Changing a minibinder against SarZ

The target is the HTH-type transcriptional regulator SarZ.

Target sequence: MDEVKLMHKLIDIFKYKEEYQMETSGLHPQDMYVLERIYFKEKARVMDIAKTYHIPPSTLTGIMDRLYEKKYIERIRSQEDRRVVEIVVTDEGKKIVEQHIREDRSFVKNFFNTLEPEKRGEFRSLLAELVSNVDKETLFVEKGDDI

Starting binder sequence: MFEKIMDENRKVLKEFIANLDPDVSYEDAYHIMKFVALEIYDDVVEKNGDGSDDLLFKVLKEFMNEFEDAKKEFQKRVDEEASR

The two are predicted to dock like this:
């Protein structure tokens, strides 16, 4: 199997993971990413989310509106400063995040368990070497071009 | 069990930050560390045979917050270096 075909098959596996999890959660990946961050922090302010996680404010507004409409988050007023609105994950939101995390865990385990046990370590080491050394600046540089 | 898992997580976090390319996006680094934490959890639980959903989410919550703090400190050092 040549490298191009191999790469396309690998991409297809990860596309399938994404589609599967979008179907089970009803959330686009970035919506889930934001929900997960609020889940881990337990309380969050919208401004802190946008700044810390590098999400444009207009994009974040749309994400928050969708999460609110699905009842995965709610707004509460800070007891320390009534002008501050904090965002928390609801019980329904917790269930969705935790299921997504269980799906992530299952995917990673089953993906590597496709290989025989004695080969998993070698594959993991080679994959780690590749991803650690990839230079995005050179991936699309054509043959003979100077950098 | 919690402390054993967290000890392994912190070793990996230290190594990850020490080798982190500043050009890796926050979101990409987040997903990498989340998957690493899931793998470490499974490895430790498999060897000891004593896991639960409560333990998983407790460990993950603690670690992902430690990752966030470490990444913020890394970025601060990068920004200070760039301003020299």
């Amino acid at each position: 199997m040549d490298e191009v075909k191999l790469m396309h098959k690998l991409i297809d596996i990860f596309k399938y993971k994404e589609e599967y999890q979008m179907e089970t959660s009803g959330l686009h990946p970035q919506d889930m990413y934001v929900l997960e961050r609020i889940y881990f922090k337990e309380k969050a302010r919208v401004m802190d989310i946008a700044k810390t996680y590098h999400i444009p404010p207009s994009t974040l507004t749309g994400i928050m509106d969708r999460l609110y409409e699905k009842k995965y988050i709610e707004r509460i007023r800070s007891q320390e400063d009534r002008r501050v609105v904090e965002i928390v994950v609801t019980d329904e939101g917790k269930k969705i995040v935790e299921q997504h995390i269980r799906e992530d865990r299952s995917f990673v385990k089953n993906f590597f368990n496709t290989l025989e046990p004695e080969k998993r370590g070698e594959f993991r080491s080679l994959l780690a070497e590749l991803v650690s050394n990839v230079d995005k600046e050179t991936l699309f540089v054509e043959k003979g071009d100077d950098i | 069990m919690f402390e054993k898992i967290m000890d392994e997580n912190r070793k990996v976090l230290k190594e990850f930050i020490a080798n982190l390319d500043p050009d890796v996006s926050y979101e990409d680094a987040y997903h990498i560390m989340k998957f690493v934490a899931l793998e470490i959890y499974d490895d430790v639980v498999e060897k000891n045979g004593d896991g639960s959903d409560d333990l998983l989410f407790k460990v993950l919550k603690e670690f992902m917050n430690e990752f966030e703090d470490a990444k913020k400190e890394f970025q601060k050092r990068v920004d200070e270096e760039a301003s020299r």

All structures and binding effects described here are inferred by computation rather than measured.

1. With the starting binder as the template, what do Leu60Trp and Met64Asp in helix 3 do? The pair is computed to be unfavorable and is dropped. Trp60 meets the target's Phe40 and Ile101, as leucine does. Asp64 forms a salt bridge with the target's Arg37, but the binder's Glu68 loses its own, and the binder's Tyr30 and Asn65 lose contacts with target Phe40. Added bulk and charge may disturb this hydrophobic patch.

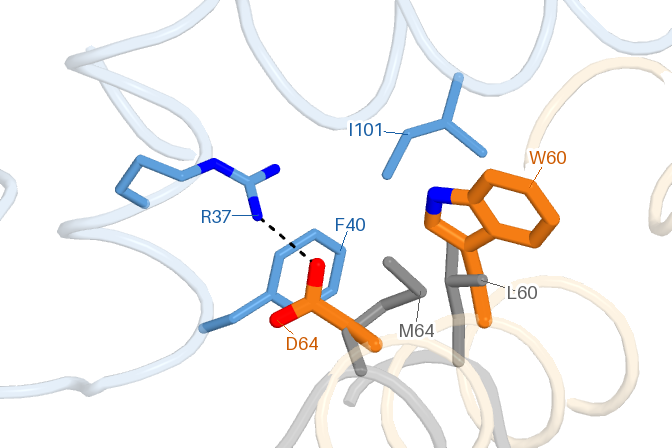
Leu60Trp and Met64Asp beside target Arg37, Phe40 and Ile101, with old side chains gray, new ones orange and target residues blue. Each close-up shows one of several predicted models, with close polar atoms joined by dashes; the text goes by what most predictions agree on, which may be fewer bonds.

2. How does a candidate with Asp23Ser in a loop, Asp42Asn in helix 2 and Phe57Tyr in helix 3 fare? It is computed to be favorable and becomes the template. Ser23 grazes the target's Asp135 and Lys136, where aspartate has no lasting contact. Asn42 trades a salt bridge with target Arg105 for hydrogen bonds to its side chain and backbone, and reaches target Lys109. Tyr57 stays against target Glu98 and Ile101 while adding a hydrogen bond to Arg102. Any of the three could supply the gain.

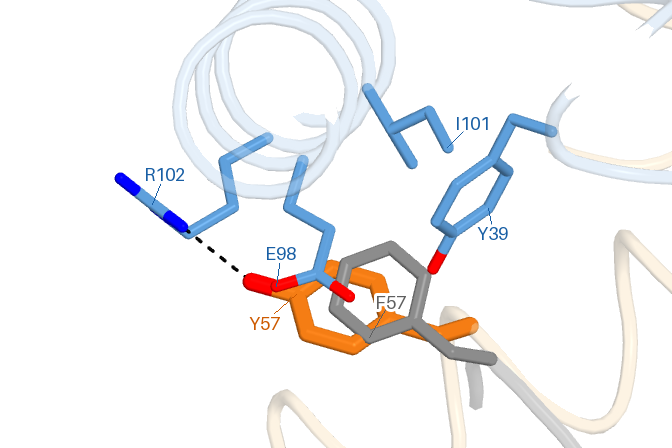
Phe57Tyr with target Tyr39, Glu98, Ile101 and Arg102.

3. What happens when the loop change Val24Trp accompanies Asn42Asp? The result is computed to be unfavorable, so the template stands. Trp24 only brushes the target's Val131 and Val134. Asp42 regains the salt bridge with target Arg105 but gives up asparagine's hydrogen bonds. An amide can donate to a backbone carbonyl and a carboxylate cannot, which may matter here, although tryptophan could also contribute.

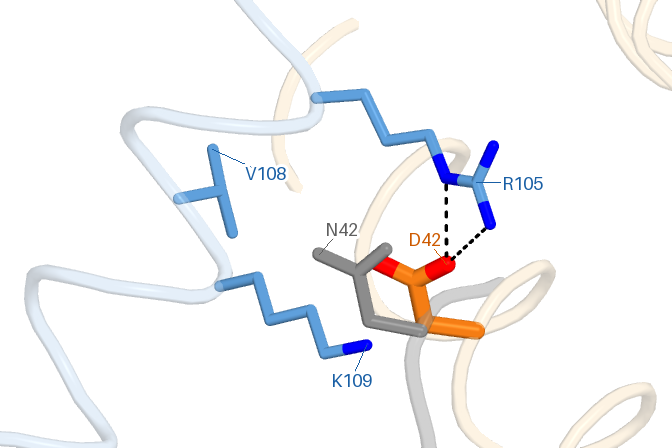
Asn42Asp with target Arg105, Val108 and Lys109.

4. What is the effect of Phe35Pro in helix 2 with Asn65Val and Glu68Val in helix 3? This set is computed to be strongly unfavorable and is discarded. No reliable binding arrangement emerges. In the template, Phe35 nestles among the target's Phe14, Val108, Phe111 and Phe112; proline removes that ring and may kink the helix. Valines also cannot reproduce Asn65's hydrogen bond to the target's Phe40 backbone or Glu68's salt bridges with target Arg37 and Lys41.

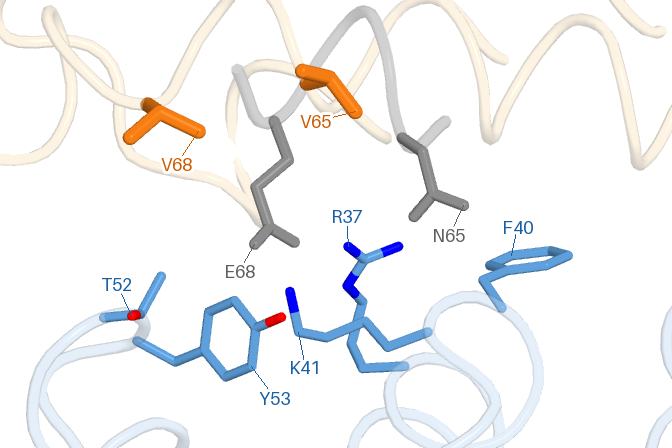
Glu68Val and Asn65Val, overlaid on the template's pose, with target Arg37, Phe40, Lys41, Thr52 and Tyr53.

5. How do Tyr30Ile and Tyr41Trp affect helix 2's binding? They are computed to be highly unfavorable together, and neither is kept. The candidate cannot be placed with confidence. The template's Tyr30 lies against target Tyr33, Arg37 and Phe40 and hydrogen-bonds to Glu36, roles that call for a ring and hydroxyl that isoleucine lacks. Tryptophan might also fit poorly where Tyr41 rests on target Arg105.

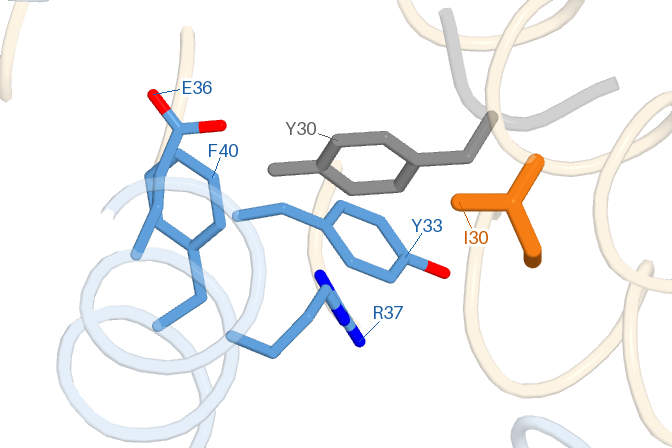
Tyr30Ile, overlaid on the template's pose, with target Tyr33, Glu36, Arg37 and Phe40.

6. What follows from Ser23Tyr in the loop and Glu27Val in helix 2? The combination is computed to be unfavorable, leaving the template in place. Tyr23 loses serine's faint contact with the target's Asp135 and Lys136, while Val27 touches target Tyr33 just as glutamate does. These small differences do not explain the decline.

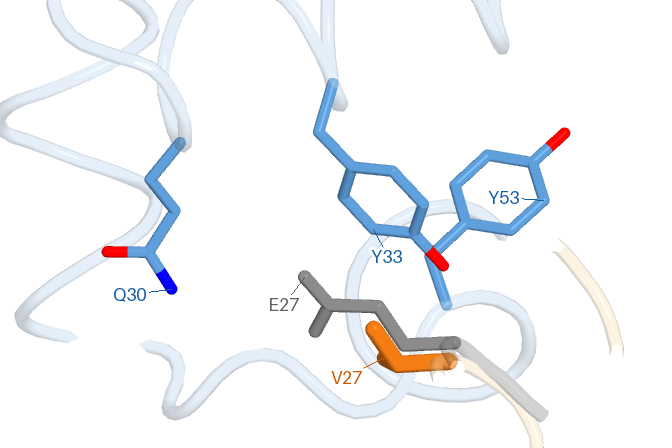
Glu27Val with target Gln30, Tyr33 and Tyr53.

7. Where do Leu60Phe and Glu68Val, both in helix 3, leave the design? Their joint effect is computed to be unfavorable, and they are set aside. Phe60 keeps leucine's partners, the target's Phe40 and Ile101. Val68 still touches target Tyr53 but loses the hydrogen bond to it and the salt bridges with target Arg37 and Lys41. Removing an acid from this basic patch is a plausible cause.

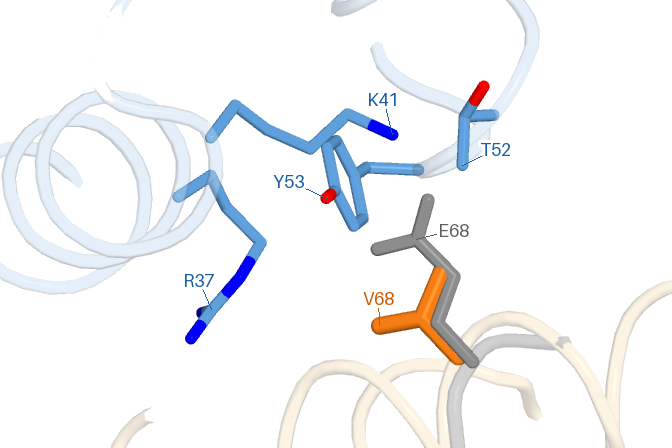
Glu68Val with target Arg37, Lys41, Thr52 and Tyr53.

8. What comes of Tyr26Leu and Glu39Asp in helix 2? They are computed to be roughly neutral, and the template is retained. Leu26 gives up a hydrogen bond to the target's Arg37 but lies against its Thr52 and Tyr53. The shorter Asp39 no longer reaches target Val108, yet preserves contact with Phe112 and the salt bridge with Arg124. Charge may matter more than length here.

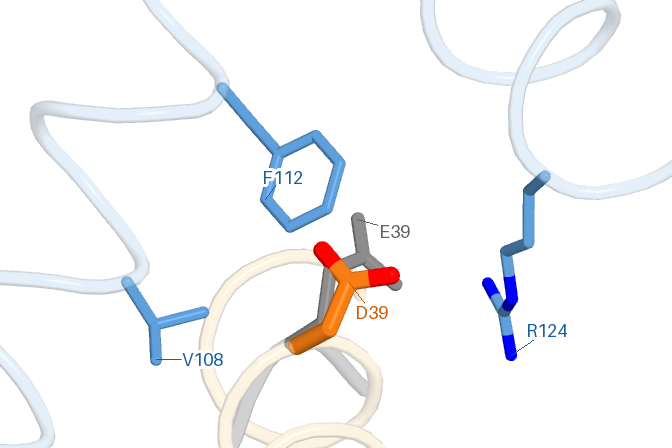
Glu39Asp with target Val108, Phe112 and Arg124.

9. How does the binder respond to Tyr26Ser and Asn42Val in helix 2 plus Asp53Tyr in helix 3? The candidate is computed to be markedly unfavorable and goes no further. Its placement is uncertain, so only the template offers clues. Serine removes the ring resting on target Tyr53, valine removes the amide bonded to target Arg105, and tyrosine replaces an acid beside target Arg102. The individual costs cannot be separated.

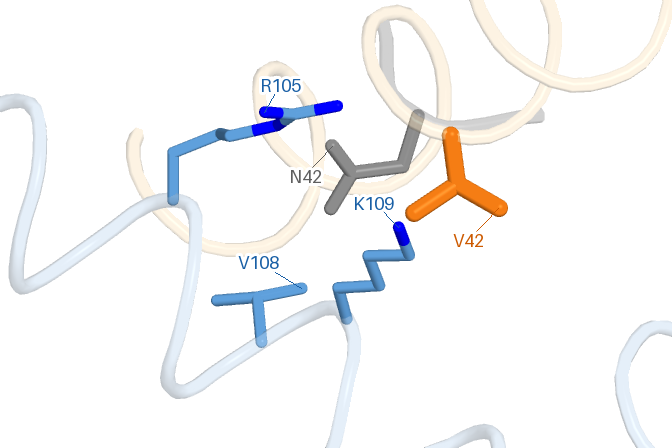
Asn42Val, overlaid on the template's pose, with target Arg105, Val108 and Lys109.

10. What do Tyr57Leu and Lys72Phe in helix 3 amount to? The net effect is computed to be about neutral, so neither is adopted. Leu57 still meets the target's Glu98 and Ile101 but lets go of Arg102, which forms a salt bridge with the binder's Asp53 instead. Phe72 removes a positive charge near target Lys41 but finds no stable partner. Gains and losses may cancel.

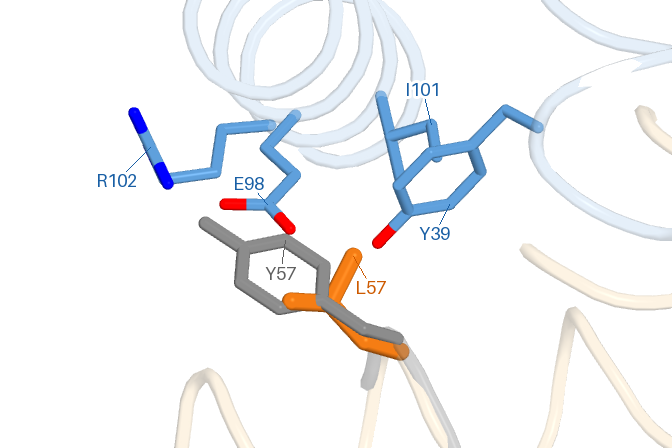
Tyr57Leu with target Tyr39, Glu98, Ile101 and Arg102.

11. What results from Glu27Leu and Glu39Arg in helix 2 with Glu68Lys in helix 3? The outcome is computed to be severely unfavorable, and the template stays. No dependable complex is predicted. The template's Glu27 touches target Tyr33, its Glu39 pairs with target Arg124, and its Glu68 pairs with target Arg37 and Lys41. Reversing the latter two charges probably turns attraction into repulsion.

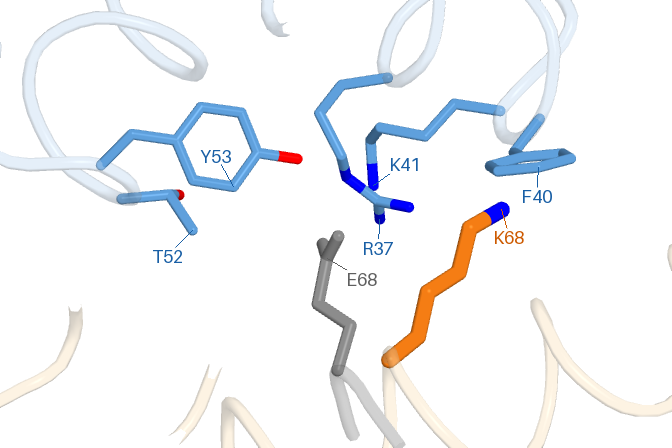
Glu68Lys, overlaid on the template's pose, with target Arg37, Phe40, Lys41, Thr52 and Tyr53.

12. How do Ile32Phe and Tyr41Met in helix 2 compare with the template? The pair is computed to make little difference and is not carried forward. Phe32 extends isoleucine's contact with the target's Val131 to Leu127 and Ala128, whereas Met41 only skims target Arg105, on which tyrosine rests. The broader hydrophobic contact either adds little or is offset by the losses.

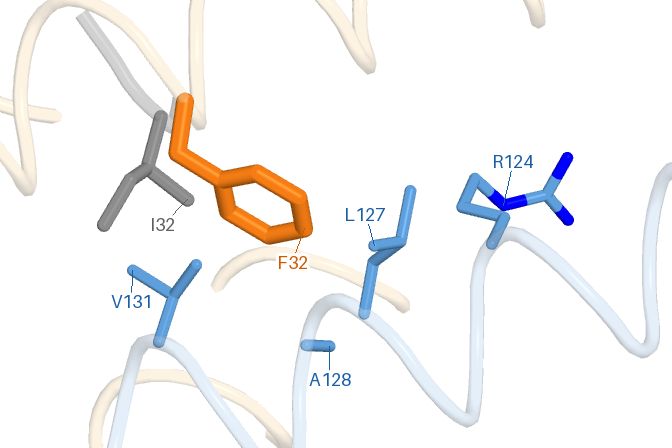
Ile32Phe with target Arg124, Leu127, Ala128 and Val131.

13. What happens with Lys34Thr and Asn42Tyr in helix 2 and Asn65Leu in helix 3? Together they are computed to be very unfavorable, and all are dropped. The binder's position on the target becomes unclear. Threonine cannot form Lys34's salt bridges with the target's Glu36 and Asp104, and both asparagine changes remove amides that bond to the target's backbone, at Arg105 and Phe40. Losing these polar anchors likely explains the result.

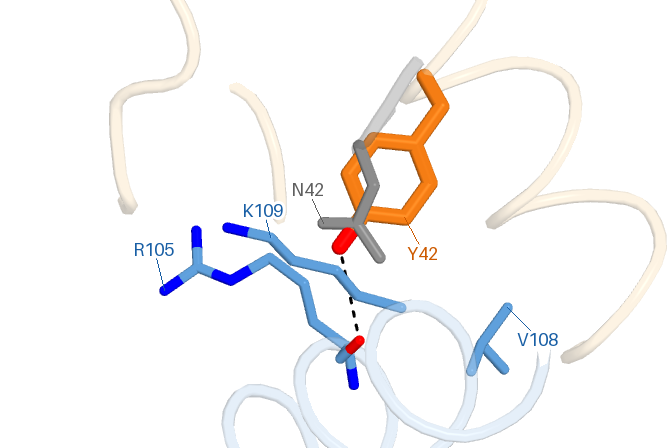
Asn42Tyr with target Arg105, Val108 and Lys109.

14. What is the effect of Leu38Glu in helix 2 and Leu56Phe in helix 3? It is computed to be strongly unfavorable, so the template holds. No trustworthy pose is found. The template's Leu38 sits against target Asp104, Arg105 and Val108, and its Leu56 against target Ile101, Arg102 and Arg105. Glutamate may be repelled by that aspartate, and phenylalanine may be too bulky.

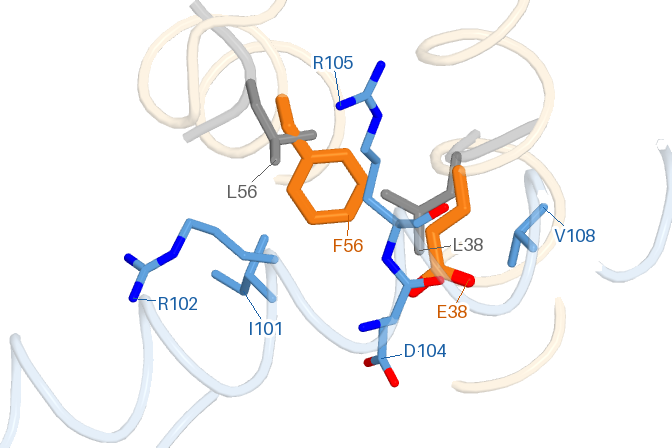
Leu56Phe and Leu38Glu, overlaid on the template's pose, with target Ile101, Arg102, Asp104, Arg105 and Val108.

15. How do Leu38Tyr and Glu39Gln in helix 2 fare alongside Tyr57Met in helix 3? This candidate is computed to be unfavorable and is passed over. Tyr38 keeps leucine's contacts, reaches the target's Ile101 and hydrogen-bonds to its Asp104. However, Gln39 loses the salt bridge with target Arg124, and Met57 loses the hydrogen bond to target Arg102. Since candidate 10 tolerates the latter loss, the missing charge or the larger residue 38 seems the likelier cause.

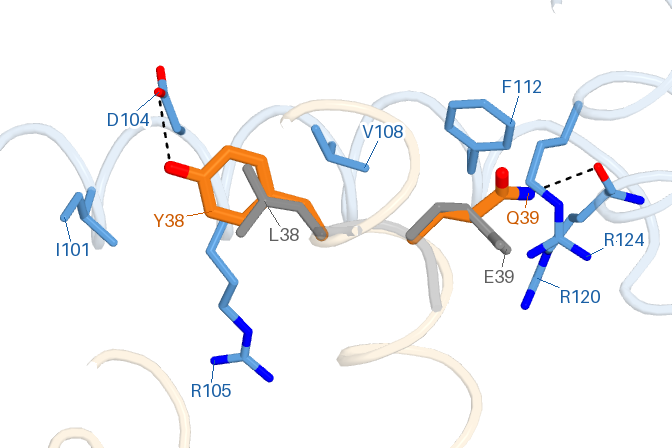
Leu38Tyr and Glu39Gln with target Ile101, Asp104, Arg105, Val108, Phe112 and Arg124.

16. What do Lys34Asn in helix 2 and Leu60Val in helix 3 bring? They are computed to be sharply unfavorable and are not kept. The prediction settles on no convincing arrangement. Asparagine lacks the charge and reach with which Lys34 engages the target's Glu36 and Asp104. Valine may also leave a gap where Leu60 meets target Phe40 and Ile101.

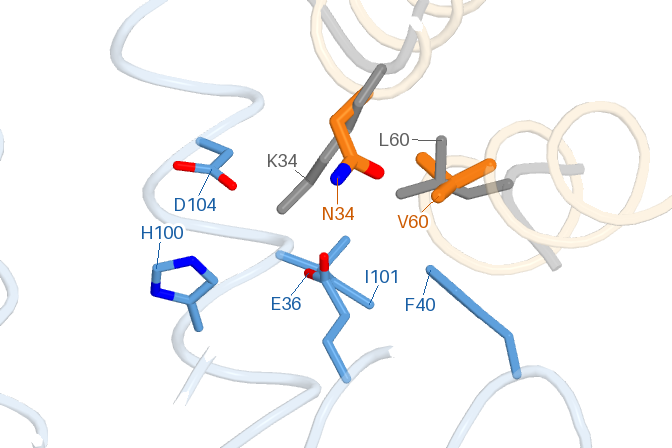
Lys34Asn and Leu60Val, overlaid on the template's pose, with target Glu36, Phe40, His100, Ile101 and Asp104.

17. How does Lys34His in helix 2 combine with Leu56Asp in helix 3? The combination is computed to be highly unfavorable, and the template remains. Its binding mode cannot be established. Histidine is short and mostly uncharged, a poor substitute between the target's Glu36 and Asp104. Despite the nearby target arginines, Asp56 may also suffer from replacing leucine's greasy contact with target Ile101.

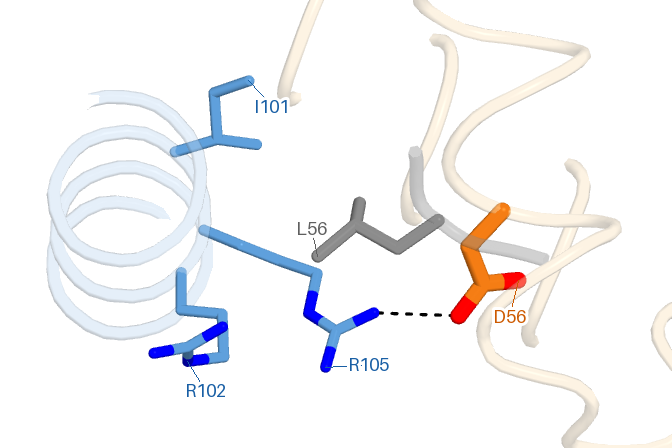
Leu56Asp with target Ile101, Arg102 and Arg105.

18. What follows from Asp21Ser in the loop and Ile32Thr in helix 2? The pair is computed to be favorable, making this candidate the template. Ser21 removes a negative charge near the target's Asp135, and its backbone hydrogen-bonds to that of target Ser132. Thr32 maintains isoleucine's contact with target Val131, and the binder's Leu20 and Ser23 settle against target Ser132 and Asp135. Relieved repulsion may let the loop approach, though neither change is tested alone.

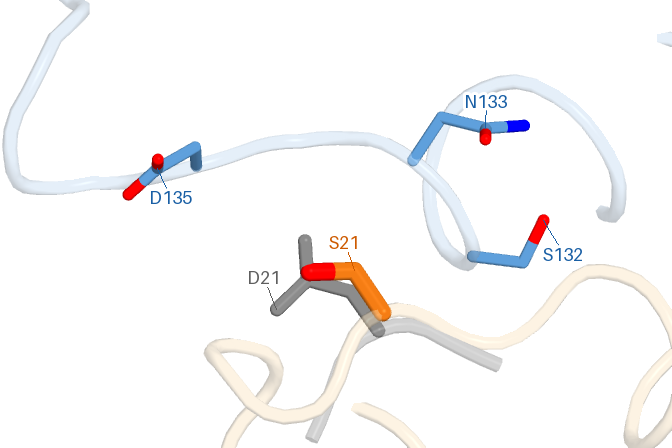
Asp21Ser with target Ser132, Asn133 and Asp135.

The best design carries Asp21Ser, Asp23Ser, Ile32Thr, Asp42Asn and Phe57Tyr. It is computed to be far more favorable than the starting binder, with a confidently predicted interface.

Final binder sequence: MFEKIMDENRKVLKEFIANLSPSVSYEDAYHTMKFVALEIYNDVVEKNGDGSDDLLYKVLKEFMNEFEDAKKEFQKRVDEEASR

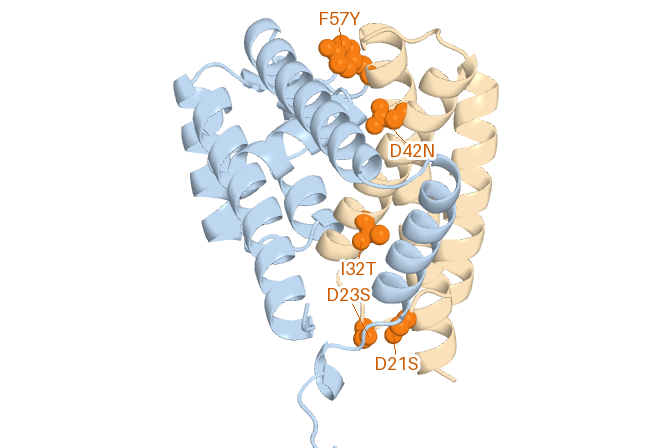
The whole final complex, with the target pale blue, the binder pale orange and side chains that differ from the start as orange spheres.

What does SarZ want from a binder? Because the changes come in groups, each positional preference is an inference. The predictions favor a hydrophobic core of contacts: binder Phe35 in the target's phenylalanine cluster, Tyr30 against target Tyr33 and Arg37, and leucines at binder positions 38, 56 and 60 along the target's Ile101 to Val108 stretch and Phe40.

Around this core, they favor matched charges: binder Lys34 for the target's Glu36 and Asp104, an acid at binder position 39 for target Arg124, and binder Glu68 for target Lys41. Asparagines at binder positions 42 and 65 supply hydrogen bonds to the target's backbone, while small, uncharged residues at 21 and 23 appear to suit the approach to target Asp135. Binder positions 26, 32 and 57 seem more tolerant.

The predictions argue against removing or reversing the paired charges, putting proline in helix 2, and resizing the interface leucines or making them acidic. A larger side chain that touches more of the target does not by itself promise better predicted binding.